Researcher: What is the starting design, and how does it sit on its target?
The target is a DUF4087 domain-containing protein from Alphaproteobacteria: MPGLSILFFLLASPLETRCGWLDNPSPANWWLTDRDGEWVLMLQGAHDRNGFIDAPWDTGAGDWVETNGSYGYGCGCFIGSVDPATGWATSVIRVQPLPLAQCRQDPALPPR
The binder is a nanobody: QVQLVETGGGLVQAGGSLRLSCAASGNDFIFDVMGWYRQAPGKQRELVAAISDDGYTIYADSVQGRFTISRDNAKNAVYLQMNSLTPEDTAVYFCNAILLPDDARLGSDNYWGQGTQVTVSS

The predicted pose of the binder on its target:
């Protein structure tokens, strides 16, 4: 049998929903900060093996705070899976923007 | 009450095909994601395939190219076409549906079927 590290890469993890701050501070860099930490959705120059780049969603559906031109942050959820050892989302099938108040009023999230 | 009912399981020889169906009832809304999981004896339940309400799909590496998920909103159903089956595909297959909440702090709702057995003989 392969070692434990190979099992982490070969298993299809159950889908879960994670909600929190949806960050896009610069081109092609996206992550979500929830109560458990920061989950990378996309990094510039990395292969998109998790489906985030192709998953359809309406970036204009939620409130957005511009911190650098059109880049900044909002509130949202994604449906997918993560690898806690690397901090990456390993699958993304759906992203749902939410009103900022849902994140601002959540005491489990860092303030913004 | 929401119910998910799987059909189409059975016994098939290696190299064969099966088509699984899952009919949802008791809902008047569209699920955000529907999918198929499987569980072999002594193993953890694993994701096989999922499809969003917009038709975007993901597959487990082990089934990529052999299995196809689809959904029909008019029939309130999700399907799994399974081709080129091997004995390693033997498992109970479960239909799953996910509904995102209005309030993200409440988490999502998950619905599960009872499962249908697929047995692939060598």
């Amino acid at each position: 049998m392969p070692g434990l590290s190979i099992l982490f890469f070969l298993l299809a993890s159950p889908l879960e929903t994670r909600c929190g701050w949806l960050d896009n501070p610069s081109p092609a860099n996206w992550w979500l900060t929830d109560r458990d930490g920061e989950w990378v959705l996309m990094l510039q120059g990395a292969h998109d093996r998790n489906g985030f780049i192709d998953a359809p969603w309406d970036t204009g559906a939620g409130d957005w705070v511009e911190t650098n031109g059109s880049y900044g942050y909002g509130c949202g959820c994604f449906i997918g899976s993560v690898d806690p050892a690397t901090g990456w989302a390993t699958s993304v099938i759906r992203v749902q923007p939410l009103p900022l108040a849902q994140c601002r009023q959540d005491p489990a999230l860092p303030p913004r | 009450q929401v119910q998910l009912v799987e059909t189409g399981g059975g016994l098939v020889q290696a190299g064969g095909s099966l088509r699984l169906s899952c009919a949802a009832s008791g809902n008047d809304f569209i699920f955000d994601v529907m999918g198929w999981y499987r569980q072999a004896p002594g193993k953890q339940r694993e994701l096989v395939a999922a499809i969003s309400d917009d038709g975007y799909t993901i597959y487990a590496d082990s089934v990529q190219g052999r299995f196809t998920i689809s959904r029909d909103n008019a029939k309130n159903a999700v399907y799994l076409q399974m081709n080129s089956l091997t004995p390693e595909d033997t498992a109970v297959y479960f239909c799953n549906a996910i509904l995102l909440p209005d309030d993200a702090r409440l988490g999502s709702d998950n619905y599960w079927g009872q499962g249908t057995q697929v047995t692939v003989s060598s």

Modeller: All structures and binding outcomes here come from computation, not measurement. Numbering runs sequentially along each chain, not by an antibody scheme. The binder's framework meets the target loop around L15. CDR1 and CDR2 cover target P56, I79 and I93 and form salt bridges with R94, while CDR3 reaches from target T17 to the helix at Q102.

Researcher: The first round swaps binder R to V at position 105, in CDR3, where arginine rests against target D106. What happens?

Modeller: Computed binding goes up, and the swap stays. Valine contacts target C19 and Q102, with a backbone hydrogen bond to Q102. A compact, nonpolar side chain may settle here more easily.

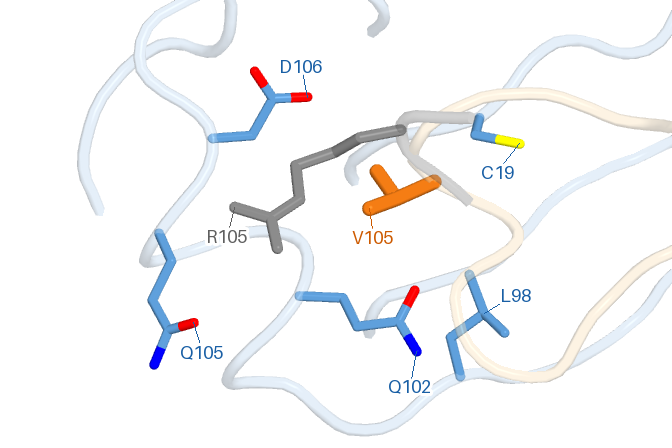
R to V at binder position 105 near target C19, Q102 and D106, with the old side chain gray, the new orange and the target blue. Throughout, dashed lines are the polar contacts of just the one model drawn; a bond that most other predictions lack is treated as absent in the text.

Researcher: Next come D to F at position 54, in CDR2, and A to G at 104, in CDR3. The aspartate touches target P56; the alanine touches L98 and hydrogen-bonds to Q102 through its backbone.

Modeller: The pair raises computed binding and joins the best design so far. Phenylalanine lies against target P56, W57 and R94, while glycine keeps the backbone bond. That surface plausibly suits an aromatic ring, though neither swap can take sole credit.

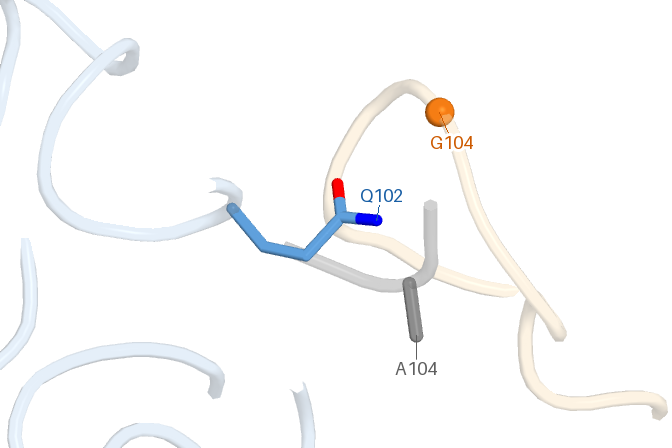
A to G at position 104 near target Q102, with the old binder laid onto the new pose.

Researcher: What about D to G at position 32, in CDR1, with Y to W at 56, in CDR2? The aspartate pairs with target R94; the tyrosine covers target D54, A55, P56 and I93.

Modeller: Computed binding holds about level, so neither is kept. Tryptophan covers the same patch, and glycine gives up the salt bridge, which may be dispensable.

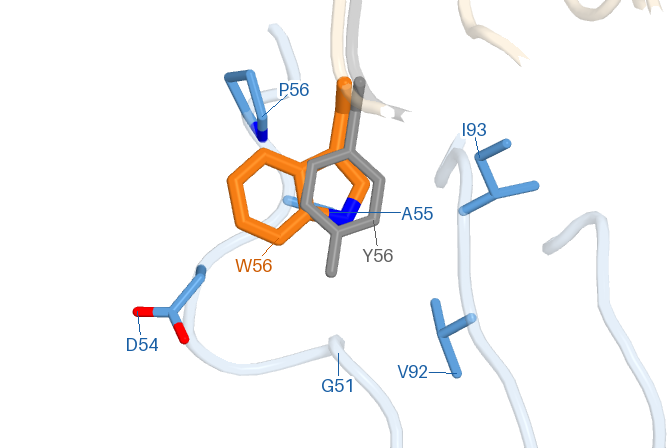
Y to W at position 56 near target D54, A55, P56 and I93.

Researcher: And F to L at position 54, with D to F at 103, in CDR3? The ring meets target P56, W57 and R94; the aspartate only grazes Q102.

Modeller: Computed binding goes down, and both are dropped. Leucine retains only target P56, and the new phenylalanine reaches P99. Reduced coverage or the lost charge could be responsible.

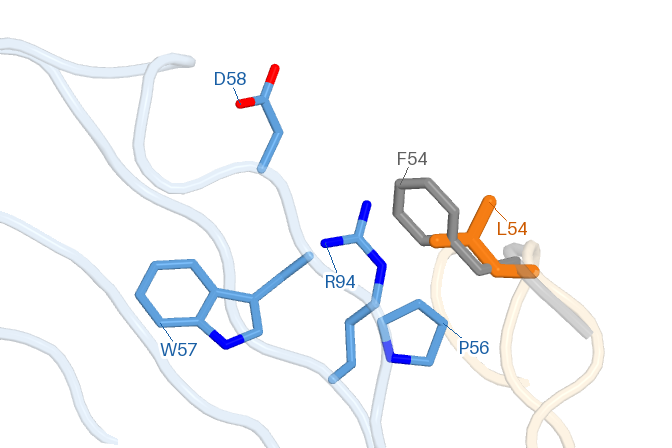
F to L at position 54 near target P56, W57 and R94.

Researcher: In CDR3, take L to V at position 100 and G to T at 104. Leucine contacts target T17, I79 and Q96; glycine's backbone bonds to Q102.

Modeller: Up goes computed binding, and both carry forward. Valine nestles among target C77, I79, Q96 and L98, while threonine preserves the backbone bond. The shorter, branched valine may fit these strands better, though this round cannot separate the swaps.

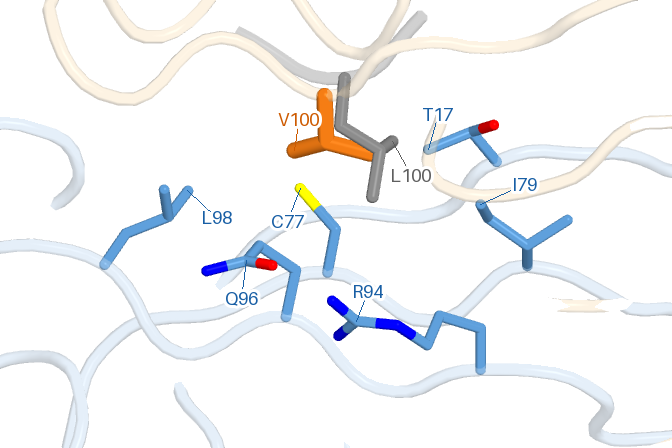
L to V at position 100 near target T17, C77, I79, Q96 and L98.

Researcher: How about Y to V at position 56 and G to A at 107, in CDR3? Tyrosine spans target G51, D54, A55, P56 and I93; glycine skims C19 and C77.

Modeller: This lowers computed binding, so both are discarded. Valine reaches only target I93, alanine brushes C19, and binder T104 loses its backbone bond. Lost aromatic coverage, a disturbed CDR3 or both may explain it.

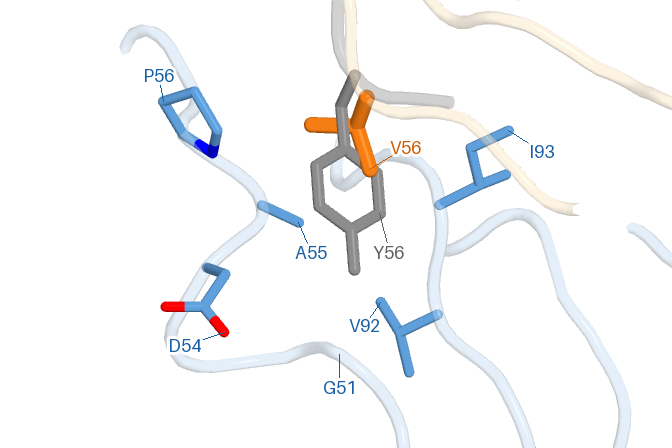
Y to V at position 56 near target G51, D54, A55, P56 and I93.

Researcher: Now D to N at position 32 and V to L at 105. The aspartate pairs with target R94; the valine by now only brushes Q102 and Q105.

Modeller: Computed binding barely moves, and neither stays. Asparagine hydrogen-bonds to target Q96 instead, and leucine remains peripheral. Again, this salt bridge looks replaceable.

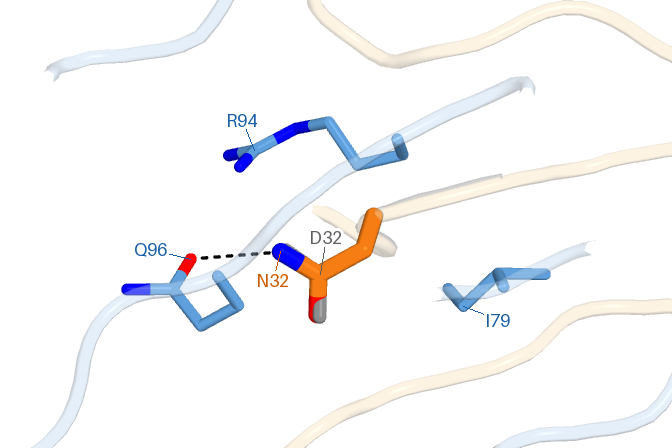
D to N at position 32 near target R94 and Q96.

Researcher: What of P to A at position 101, in CDR3, and T to S at 104? Proline grazes target L98; threonine's backbone bonds to Q102.

Modeller: The pair leaves computed binding about unchanged and is set aside. Both new residues make only glancing contact, and the backbone bond disappears, suggesting some tolerance here.

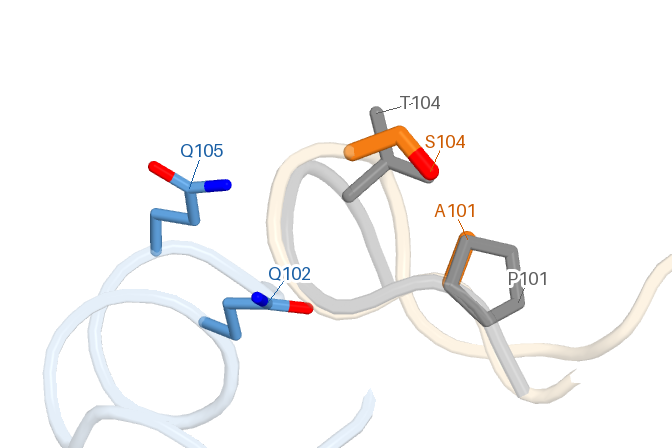
T to S at position 104 and P to A at 101, with target Q102 and Q105.

Researcher: Suppose we swap only D to V at position 103, which hardly meets target Q102?

Modeller: Computed binding goes down, so aspartate stays. Valine gains a backbone hydrogen bond to target Q102, so the contacts do not explain the decline.

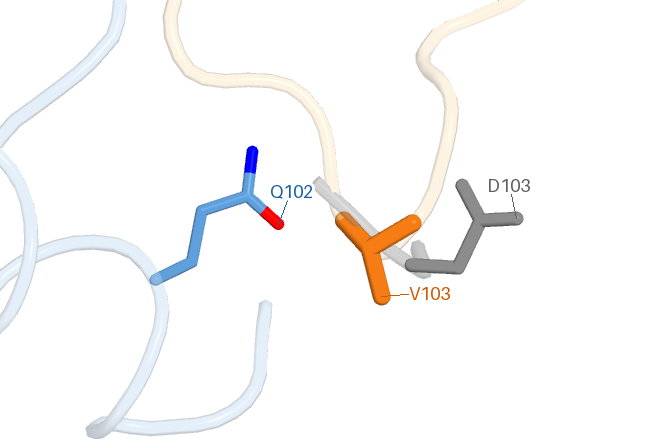
D to V at position 103 near target Q102.

Researcher: And G to L at position 107, where glycine skims target C19 and C77?

Modeller: Computed binding falls sharply, and glycine remains. Leucine finds no lasting contact. Binder V100 trades target C77 and L98 for T17, and binder T104 loses its backbone bond. The loop may need glycine's small size or backbone freedom.

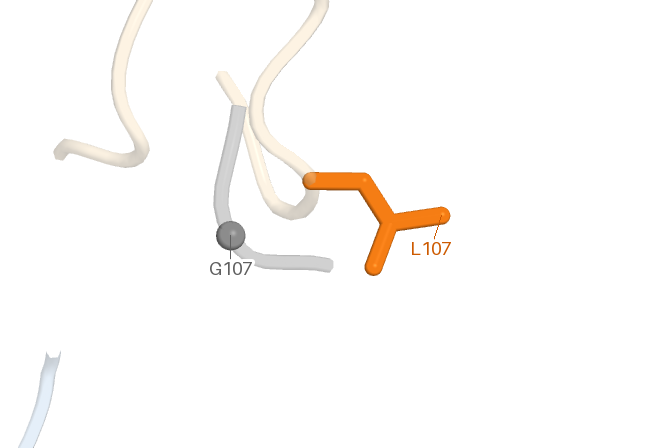
G to L at position 107, with the old binder laid onto the new pose and no target residue close enough to draw.

Researcher: This round pairs I to R at position 98 with D to Y at 102, both in CDR3. Isoleucine lies against target L15 and I79; aspartate brushes L98, P99 and Q102.

Modeller: Computed binding goes far down, and neither is retained. Arginine still touches target I79 and hydrogen-bonds to T17 and the L15 backbone; tyrosine meets P99. But binder V100 loses target L98, and binder T104 its backbone bond. Charge on a hydrophobic patch may be costly, though tyrosine could contribute.

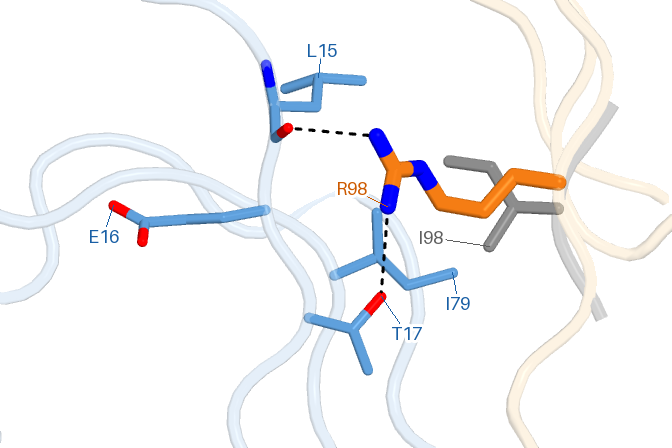
I to R at position 98 near target L15, T17 and I79.

Researcher: What does V to L at position 100 do alone? Valine contacts target C77, I79, Q96 and L98.

Modeller: It takes computed binding down, so valine stays. Leucine regains target T17 but loses C77 and L98. This isolates valine's advantage, probably one of shape.

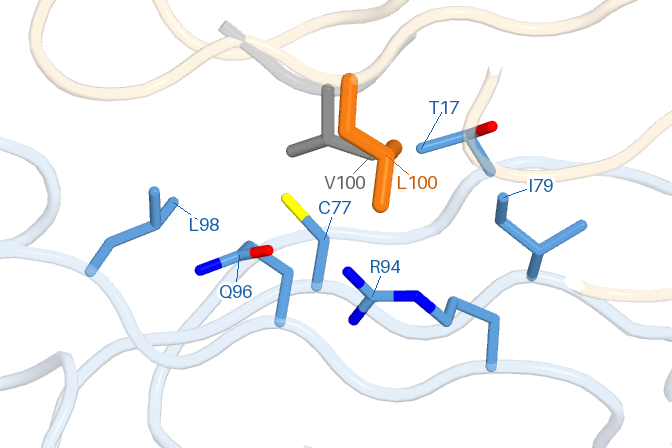
V to L at position 100 near target T17, C77, I79, Q96 and L98.

Researcher: In CDR1, consider D to Y at position 32 and V to K at 33. Aspartate pairs with target R94; valine sits against I79, I93 and R94.

Modeller: Computed binding drops steeply, and both are rejected. No reliable pose emerges, so new contacts are unknown. Lysine may be ill-suited to isoleucines beside an arginine, but tyrosine's bulk could also matter.

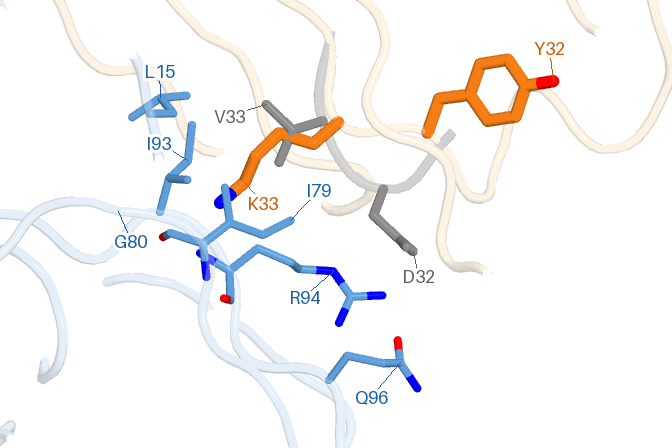
V to K at position 33 and D to Y at 32, laid onto the earlier pose near target I79, I93 and R94.

Researcher: What about G to N at position 107, in place of glycine's light touch on target C19 and C77?

Modeller: Computed binding declines, and the swap is dropped. Asparagine makes no stable contact, and binder V100 loses target L98. Polar and nonpolar side chains alike seem to disturb this loop.

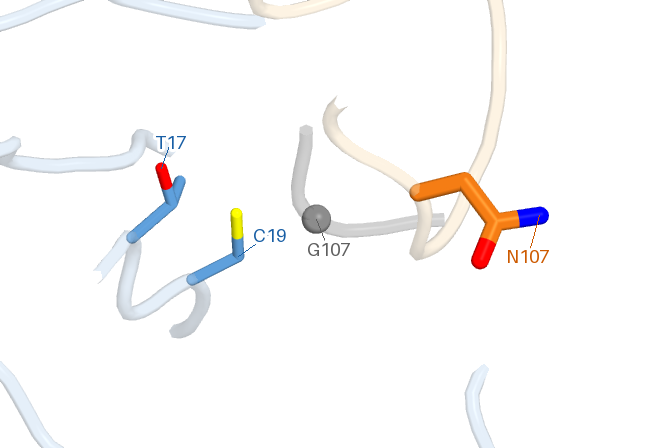
G to N at position 107 near target T17 and C19.

Researcher: And D to S at position 53, in CDR2, where aspartate forms a salt bridge with target R94?

Modeller: Computed binding goes down a long way, so aspartate stays. Serine still hydrogen-bonds to target R94, but binder V33 and S52 lose contact with it. The charge probably holds that arginine in place.

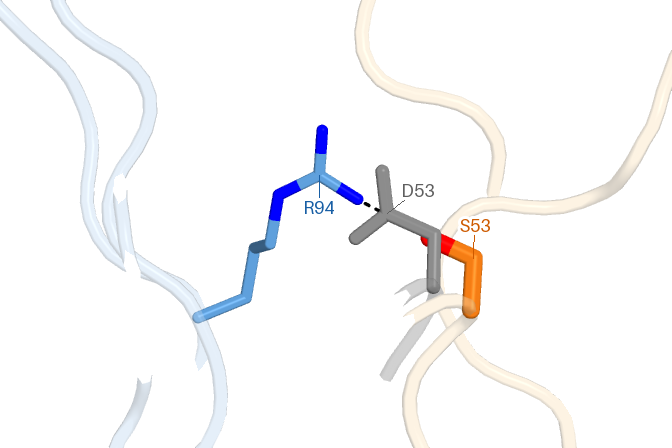
D to S at position 53 near target R94.

Researcher: Next door is S to A at position 52. Serine rests against target R94.

Modeller: Computed binding is lower, and serine is kept. Alanine still touches target R94, but binder F54 loses target W57. The hydroxyl may help organize CDR2.

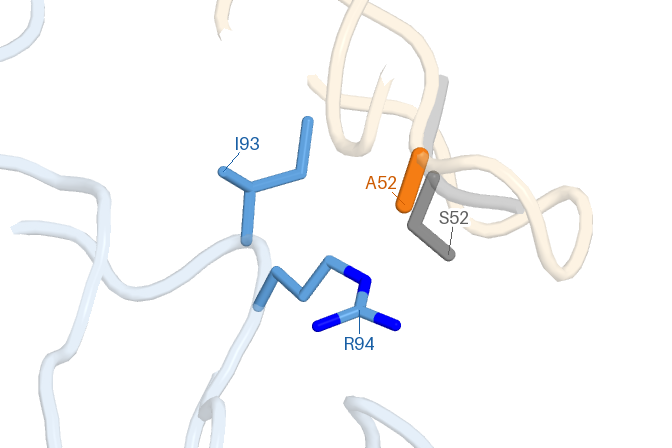
S to A at position 52 near target I93 and R94.

Researcher: How does D to N at position 103 fare, where aspartate grazes target Q102?

Modeller: Computed binding goes down heavily, and the swap is discarded. Asparagine also grazes target Q102, while binder V105 gains target C19 and binder V100 loses target L98. Those shifts hardly explain so large a fall. Every replacement here removes negative charge, which may matter indirectly.

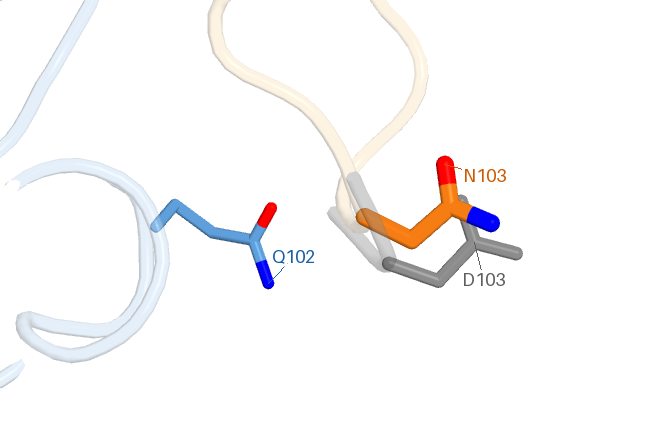
D to N at position 103 near target Q102.

Researcher: Which design is best overall?

Modeller: The one from round five, with F54, V100, T104 and V105. Its computed binding is far above the start, and its interface is confidently predicted.
Its sequence is: QVQLVETGGGLVQAGGSLRLSCAASGNDFIFDVMGWYRQAPGKQRELVAAISDFGYTIYADSVQGRFTISRDNAKNAVYLQMNSLTPEDTAVYFCNAILVPDDTVLGSDNYWGQGTQVTVSS

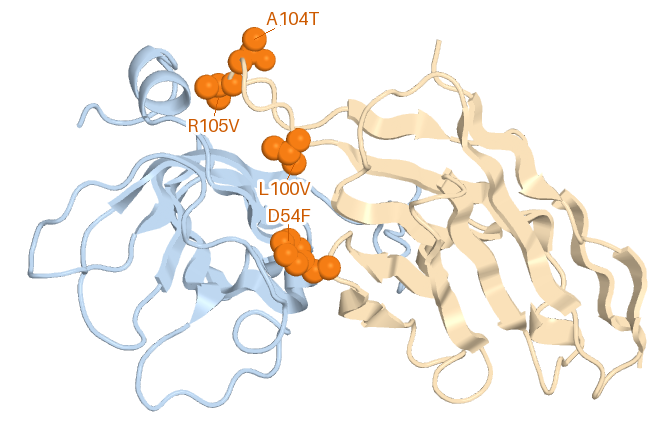
The final complex, with the target pale blue, the binder pale orange and side chains that differ from the start as orange spheres.

Researcher: So what does this target want from a binder?

Modeller: The predictions favor aspartate at binder position 53 facing target R94, with serine at 52. They favor valine at 100 against target C77, I79 and L98. On evidence from paired swaps, they also favor aromatic rings at 54 and 56 over the target's P56 loop, and hydrophobic residues at 33 and 98 around target I79.

Within CDR3, they favor valine over arginine at 105, aspartate at 103 and glycine at 107, although these barely meet the target. Binder positions 32, 101 and 104 seem to tolerate modest changes. They argue against removing the charge at 53 or 103, adding a side chain at 107 and, less certainly, placing positive charge at 33 or 98.